# Fitting a nanobody to BmoB

Our target was BmoB, the reductase subunit of glycine betaine monooxygenase from Chromohalobacter israelensis. Its site combined helices, strands and loops, with charged residues alongside nonpolar patches.

Target sequence: MTQNFFNPVTTQTWTNGRHNVRCVKVIQETWDVRTFCFMADQPVLFFFKPGQFVTLELEIDGEAVMRSYTISSSPSVPYSFSITVKRLPDGRVSNWLHENLQVGSELVVHGPVGDFNVIDYPADKVLMLSGGVGVTPLMSMTRWFFDTNANVDLQFVHSARTPRDIIFHRELEHIFSRIPDFRLHIVCERGDESGEPWAGFRGYLAQAMLELMVPDYLEREIFCCGPTPYMKAVKQVLKSNGFDMSHYHEESFGATPADVRADVEELAEQAEAEMEAVDTADMLQVEFSNSGKSIRIMPEETVHAAAAKLGLHIPKACGMGICGTCKVKKLAGEVTMEHNGGITEEDEADGYILSCCSTPKSHVAIEF

Starting nanobody: EVQLVESGGRLVRTGGSLRLSCAASGFTFDYYSMGWFRQAPGKEREVVADISDEGGYTWHADFVKGRFTISRDNAKNTVYLQMNSLKPEDTAVYYCAREDSEYFGEYDHWGQGTQVTVSS

Every structure and binding effect here was computed, not measured. Numbering runs sequentially along each chain. Substitutions always belong to the binder, and each trial began from the best design so far, the reference.

## Trial 1: D53->S, S101->D

We began with binder D53, near the target's like-charged E189, and S101, which grazed target L88 and V133. Put simply, the pair left predicted binding about the same, and was set aside. D101 gained a salt bridge to target K86, while binder E102 lost target L88, perhaps an even trade.

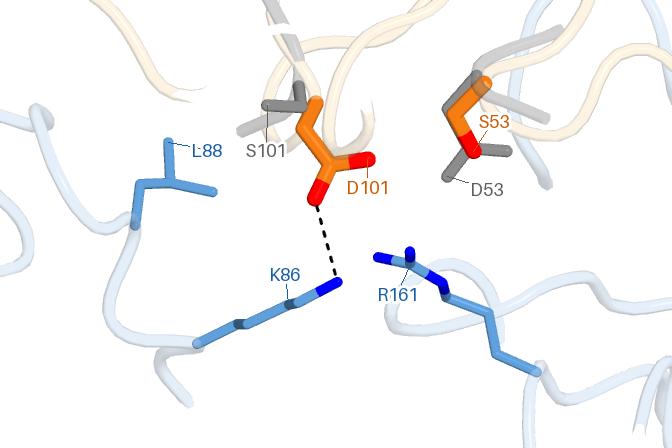
S101->D and D53->S, old side chains gray and new orange, with target K86, L88 and R161 in blue. Throughout, dashed lines are the polar contacts of just the one model drawn; the description keeps to bonds found in a majority of the models.

## Trial 2: F27->R, D53->S, F104->W

Binder F27 rested on target D90, D53 neared E189, and F104 covered V133, G226 and P227. With these substitutions included, modelled binding tracked the reference, which stayed. W104 reached more of the target, but R27 let go and hydrogen bonds elsewhere disappeared, possibly cancelling that gain.

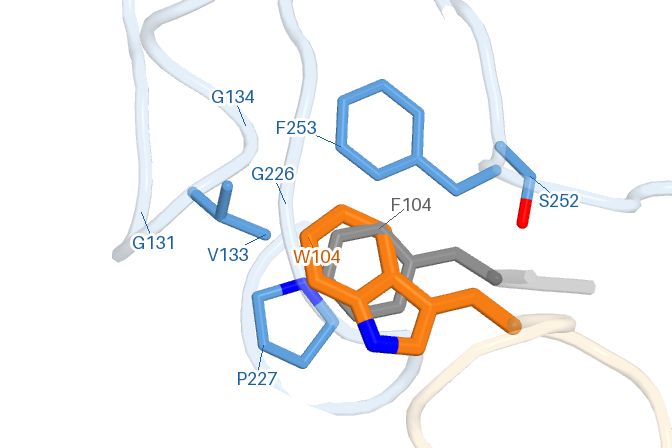
F104->W beside target V133, G226, P227 and F253.

## Trial 3: Y31->F, D53->W, E54->D

Binder Y31 touched target P89, D53 neared E189, and E54 formed salt bridges with R161 and R190. The predicted consequence for complex formation was a gain, giving us a new reference. W53 lay against both target arginines and hydrogen-bonded to E189, D54 bonded to Y204, and F31's backbone to R161. Replacing repulsion with packing plausibly helped, though no substitution was isolated.

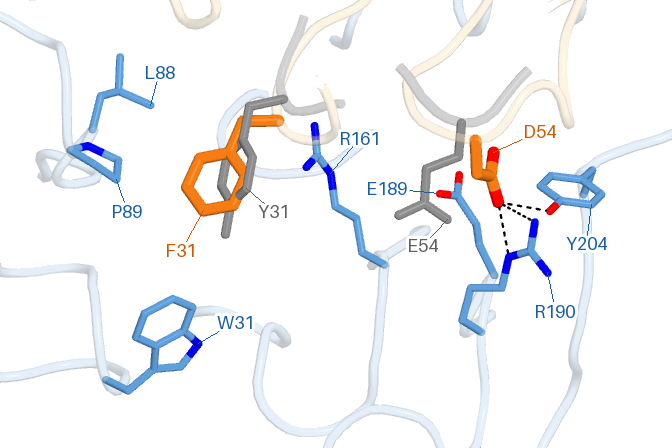
E54->D and Y31->F with target P89, R161, R190 and Y204.

## Trial 4: F31->Y, W53->H, D54->E

Binder F31 met target P89, W53 both arginines, and D54 met R190 and Y204. Per the model, binding moved downward, so the reference held. H53 no longer packed against target R190, and E54 missed Y204, suggesting those contacts mattered.

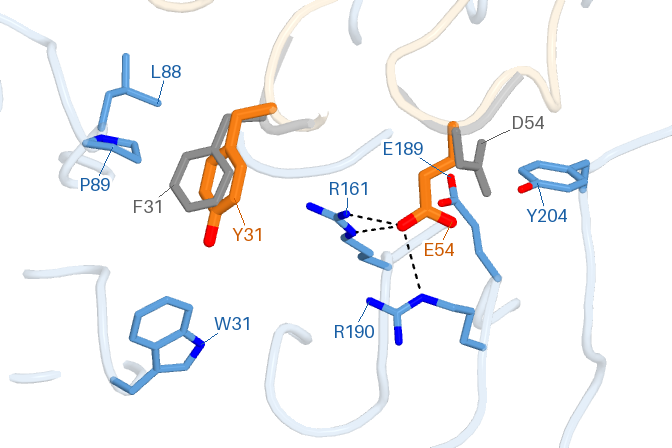
D54->E and F31->Y with target P89, R161, R190 and Y204.

## Trial 5: Y32->N, S33->M, G56->F, E99->L, E106->T

Binder Y32 hydrogen-bonded to target D90 and E99 to T228, while S33 touched P229; G56 and E106 only skimmed the surface. Predicted binding strength seemed far lower than for the reference, which we kept. No reliable pose emerged, so contacts could not identify the cause.

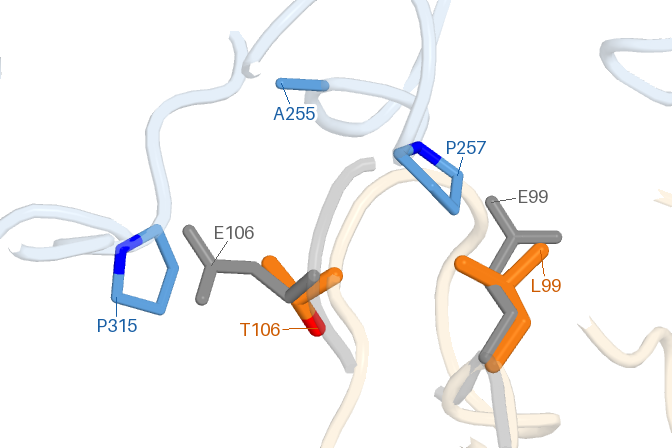
E106->T and E99->L near target A255, P257 and P315, with the old binder overlaid on the new pose.

## Trial 6: D30->E, W59->L, Y103->L, E106->Q

Binder D30's backbone bonded to target R161, W59 leaned on K232, Y103 covered R67, S68 and F253, and E106 was peripheral. In short, the variant was predicted to stick far less tightly, and was dropped. Its placement was uncertain, so blaming the two lost aromatic side chains remained a guess.

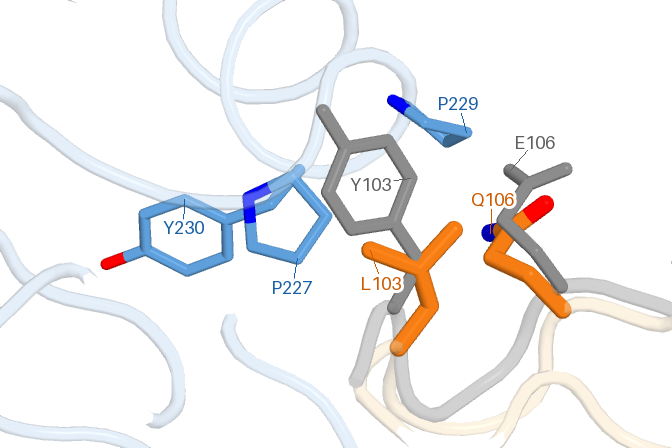
Y103->L and E106->Q near target P227, P229 and Y230, with the old binder overlaid on the new pose.

## Trial 7: G35->S, G55->S, T58->V, Y103->H, G105->N

Here only binder Y103, on target R67, S68 and F253, and G105, backbone-bonded to T228, had steady contacts. With this set included, the binder was expected to slightly outbind the reference, and replaced it. H103 and N105 preserved most contacts, while binder E99 gained target P227 and F104 gained G134, perhaps reflecting a snugger loop.

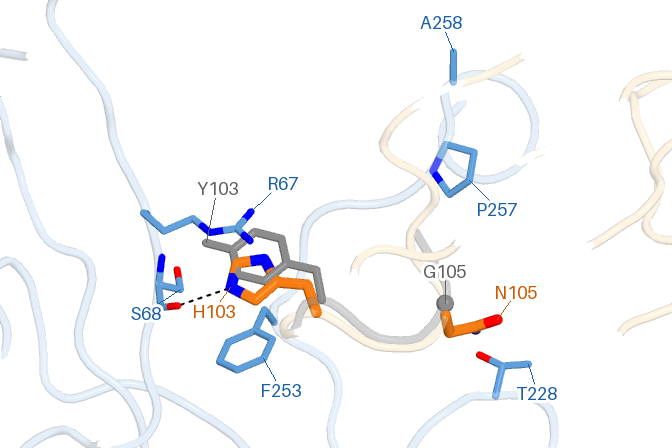
Y103->H and G105->N with target R67, S68, T228 and F253.

## Trial 8: N105->S

Binder N105 held target T228 through its backbone. The computed effect on complex formation was essentially nil, and the reference stood. Serine added a bond to that threonine, but the backbone bond apparently sufficed.

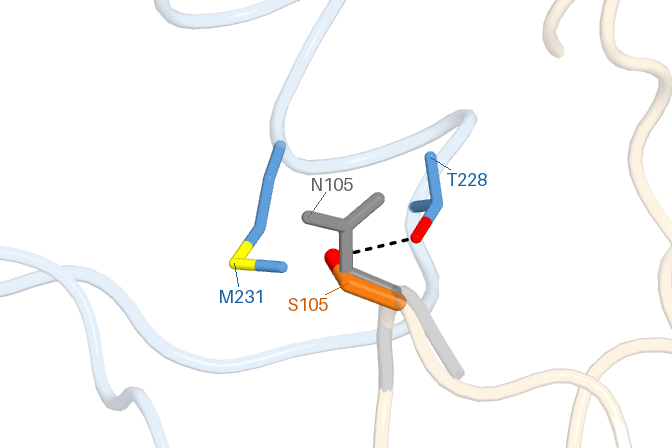
N105->S beside target T228 and M231.

## Trial 9: S35->G, A61->K, N105->G

Binder S35 and framework A61 had no lasting contacts; N105 bonded to target T228. Modelled binding moved neither up nor down, leaving the reference in place. Glycine kept that backbone bond, which needed no side chain.

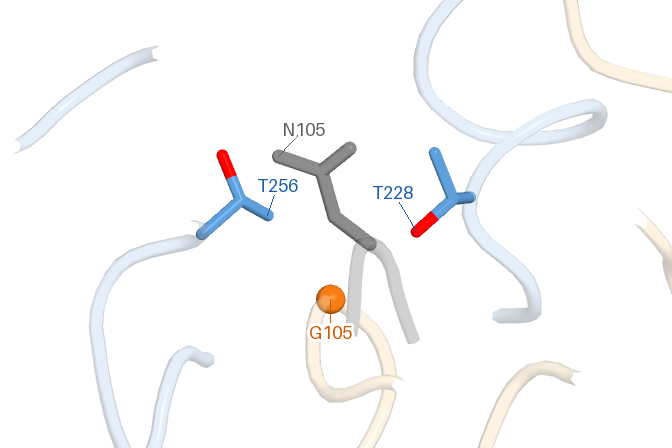
N105->G beside target T228 and T256.

## Trial 10: F31->Y, W53->Y, E106->D

Binder F31 touched target P89, W53 engaged R161, E189 and R190, and E106 brushed F253. Predicted strength seemed level with the reference, which remained. Y53 matched tryptophan's contacts and Y31 bonded to target D32 and K86, but binder D54 lost target R190, possibly offsetting this.

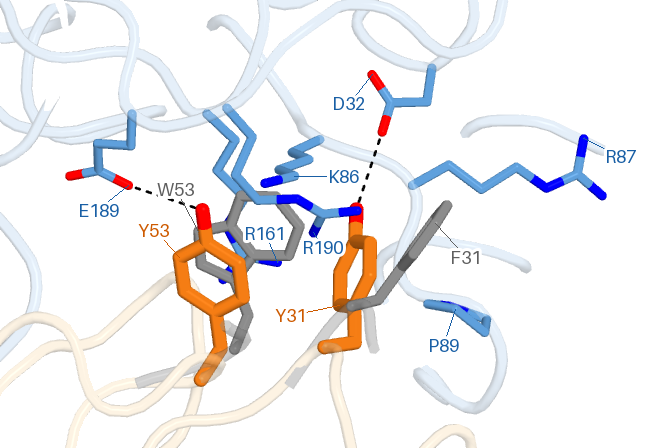
F31->Y and W53->Y with target D32, K86, R161 and E189.

## Trial 11: F27->R, F31->Y

Binder F27 lay against target D90, and F31 against P89. Simply put, the variant was predicted to stick as before, and was not retained. R27 lost its contact, but binder T28 gained contacts with target D90, perhaps compensating.

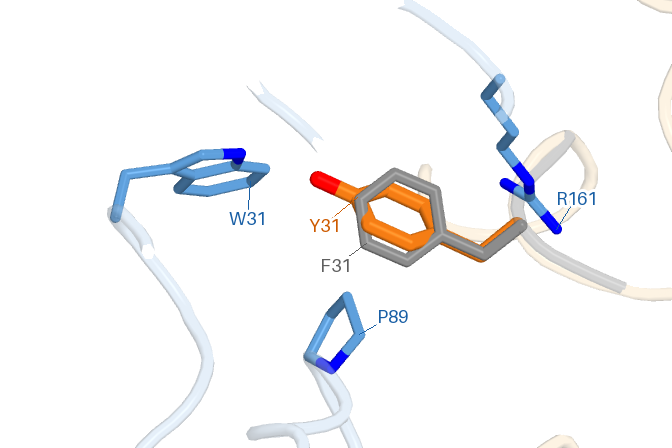
F31->Y beside target W31, P89 and R161.

## Trial 12: W59->D, H103->N

Binder W59 rested on target K232, and H103 on R67, S68 and F253. Carrying this pair, the binder was expected to underperform the reference, and was discarded. D59 touched the lysine without a salt bridge, and N103 kept only target F253. Broad rings probably suited these surfaces better, though either substitution could have been responsible.

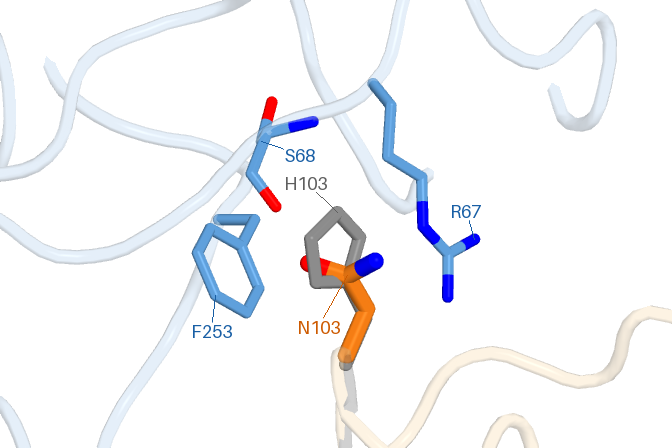
H103->N near target R67, S68 and F253, with the old binder overlaid on the new pose.

## Trial 13: W53->Y, N105->G, E106->D

Binder W53 engaged target R161, E189 and R190, N105 bonded to T228, and E106 grazed F253. The predicted consequence was a slight gain, and this became the reference. Y53 retained target R161 and E189, G105 kept the backbone bond, and D106 stayed peripheral. The contacts did not explain the improvement.

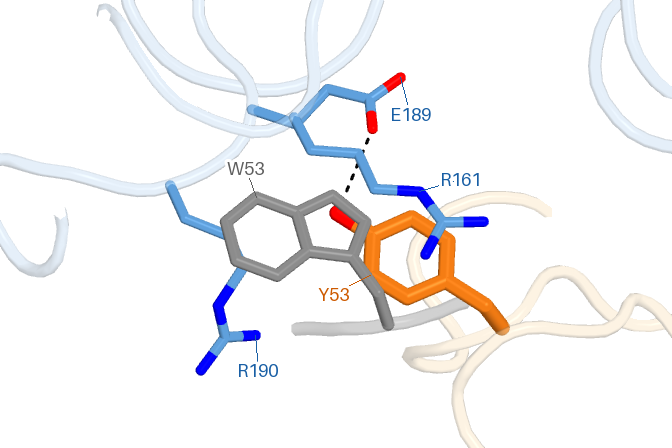
W53->Y with target R161, E189 and R190.

## Trial 14: Y32->H, D106->Q

Binder Y32 hydrogen-bonded to target D90, while D106 skimmed F253 and G254. According to the model, binding hardly moved, so we kept the reference. In a shifted pose, Q106 bonded to target G254's backbone while H32 lost the D90 bond, perhaps balancing out.

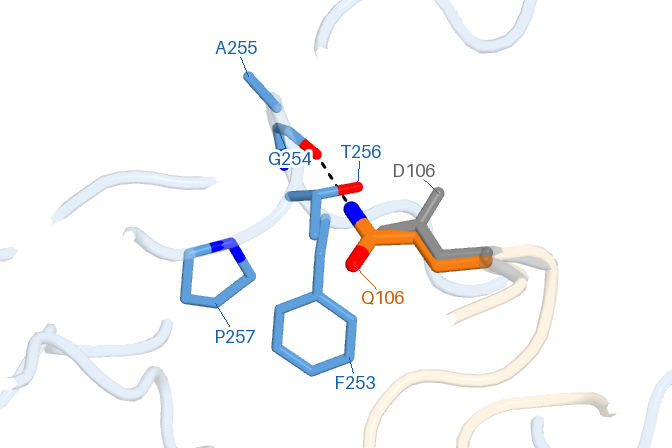
D106->Q near target F253, G254 and A255, with the old binder overlaid on the new pose.

## Trial 15: F31->Y, S101->A

Binder F31 contacted target P89 and R161, and S101 touched L88. Computed binding strength seemed slightly higher, making this the reference. Y31 spread onto target K86 and L88, while A101 kept L88. Since earlier variants restoring Y31 had not improved, alanine's nonpolar fit against leucine, or the combination, may have mattered.

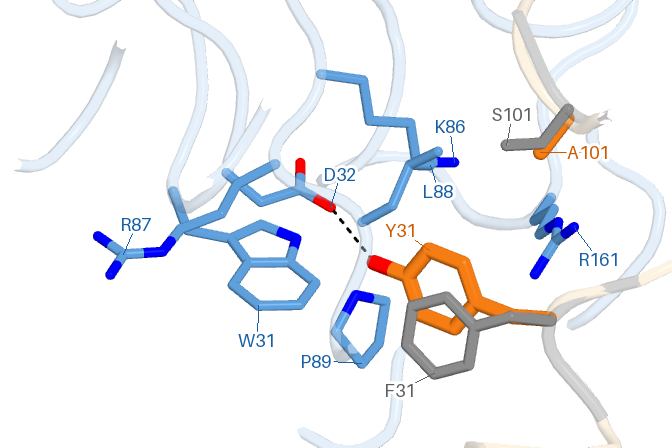
F31->Y and S101->A with target K86, L88, P89 and R161.

## Trial 16: D50->M

Binder D50 formed a salt bridge with target K232. Put simply, methionine left predicted binding about unchanged, and the reference stayed. M50 lay across target T228, P229 and K232, so packing apparently replaced the charge pair.

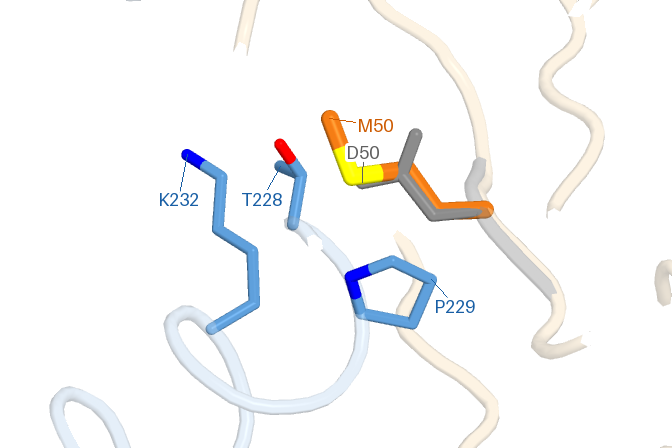
D50->M beside target T228, P229 and K232.

## What this target wants from a binder

The best design came from trial 15, and its predicted binding was far better than the start's, with a confidently modelled interface. It carried G35->S, D53->Y, E54->D, G55->S, T58->V, S101->A, Y103->H and E106->D.

Final sequence: EVQLVESGGRLVRTGGSLRLSCAASGFTFDYYSMSWFRQAPGKEREVVADISYDSGYVWHADFVKGRFTISRDNAKNTVYLQMNSLKPEDTAVYYCAREDAEHFGDYDHWGQGTQVTVSS

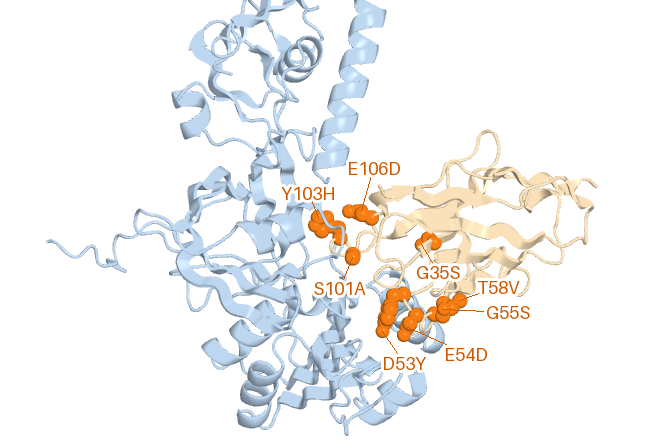
The whole final complex, target pale blue and binder pale orange, with side chains differing from the start as orange spheres.

So what did the predictions favor? In CDR2, they favored tyrosine or tryptophan at 53, against target R161 and E189, together with aspartate at 54, bonding to target Y204. Binder Y57, never varied, spanned target Y204, P229 and Y230. Binder W59 covered target K232, and position 50 accepted aspartate or methionine.

In CDR3, they favored histidine or tyrosine at 103 and a large aromatic at 104. Binder E99 and the backbone at 105 held target T228, while the unvaried acids D100 and E102 paired with target R67. A small A101 and CDR1's aromatic Y31 shared target L88.

The predictions argued against removing the rings at 59 and 103 together, and against the sweeping change that included E99->L, although individual blame remained unresolved. Extra hydrogen bonds or salt bridges often brought no predicted benefit.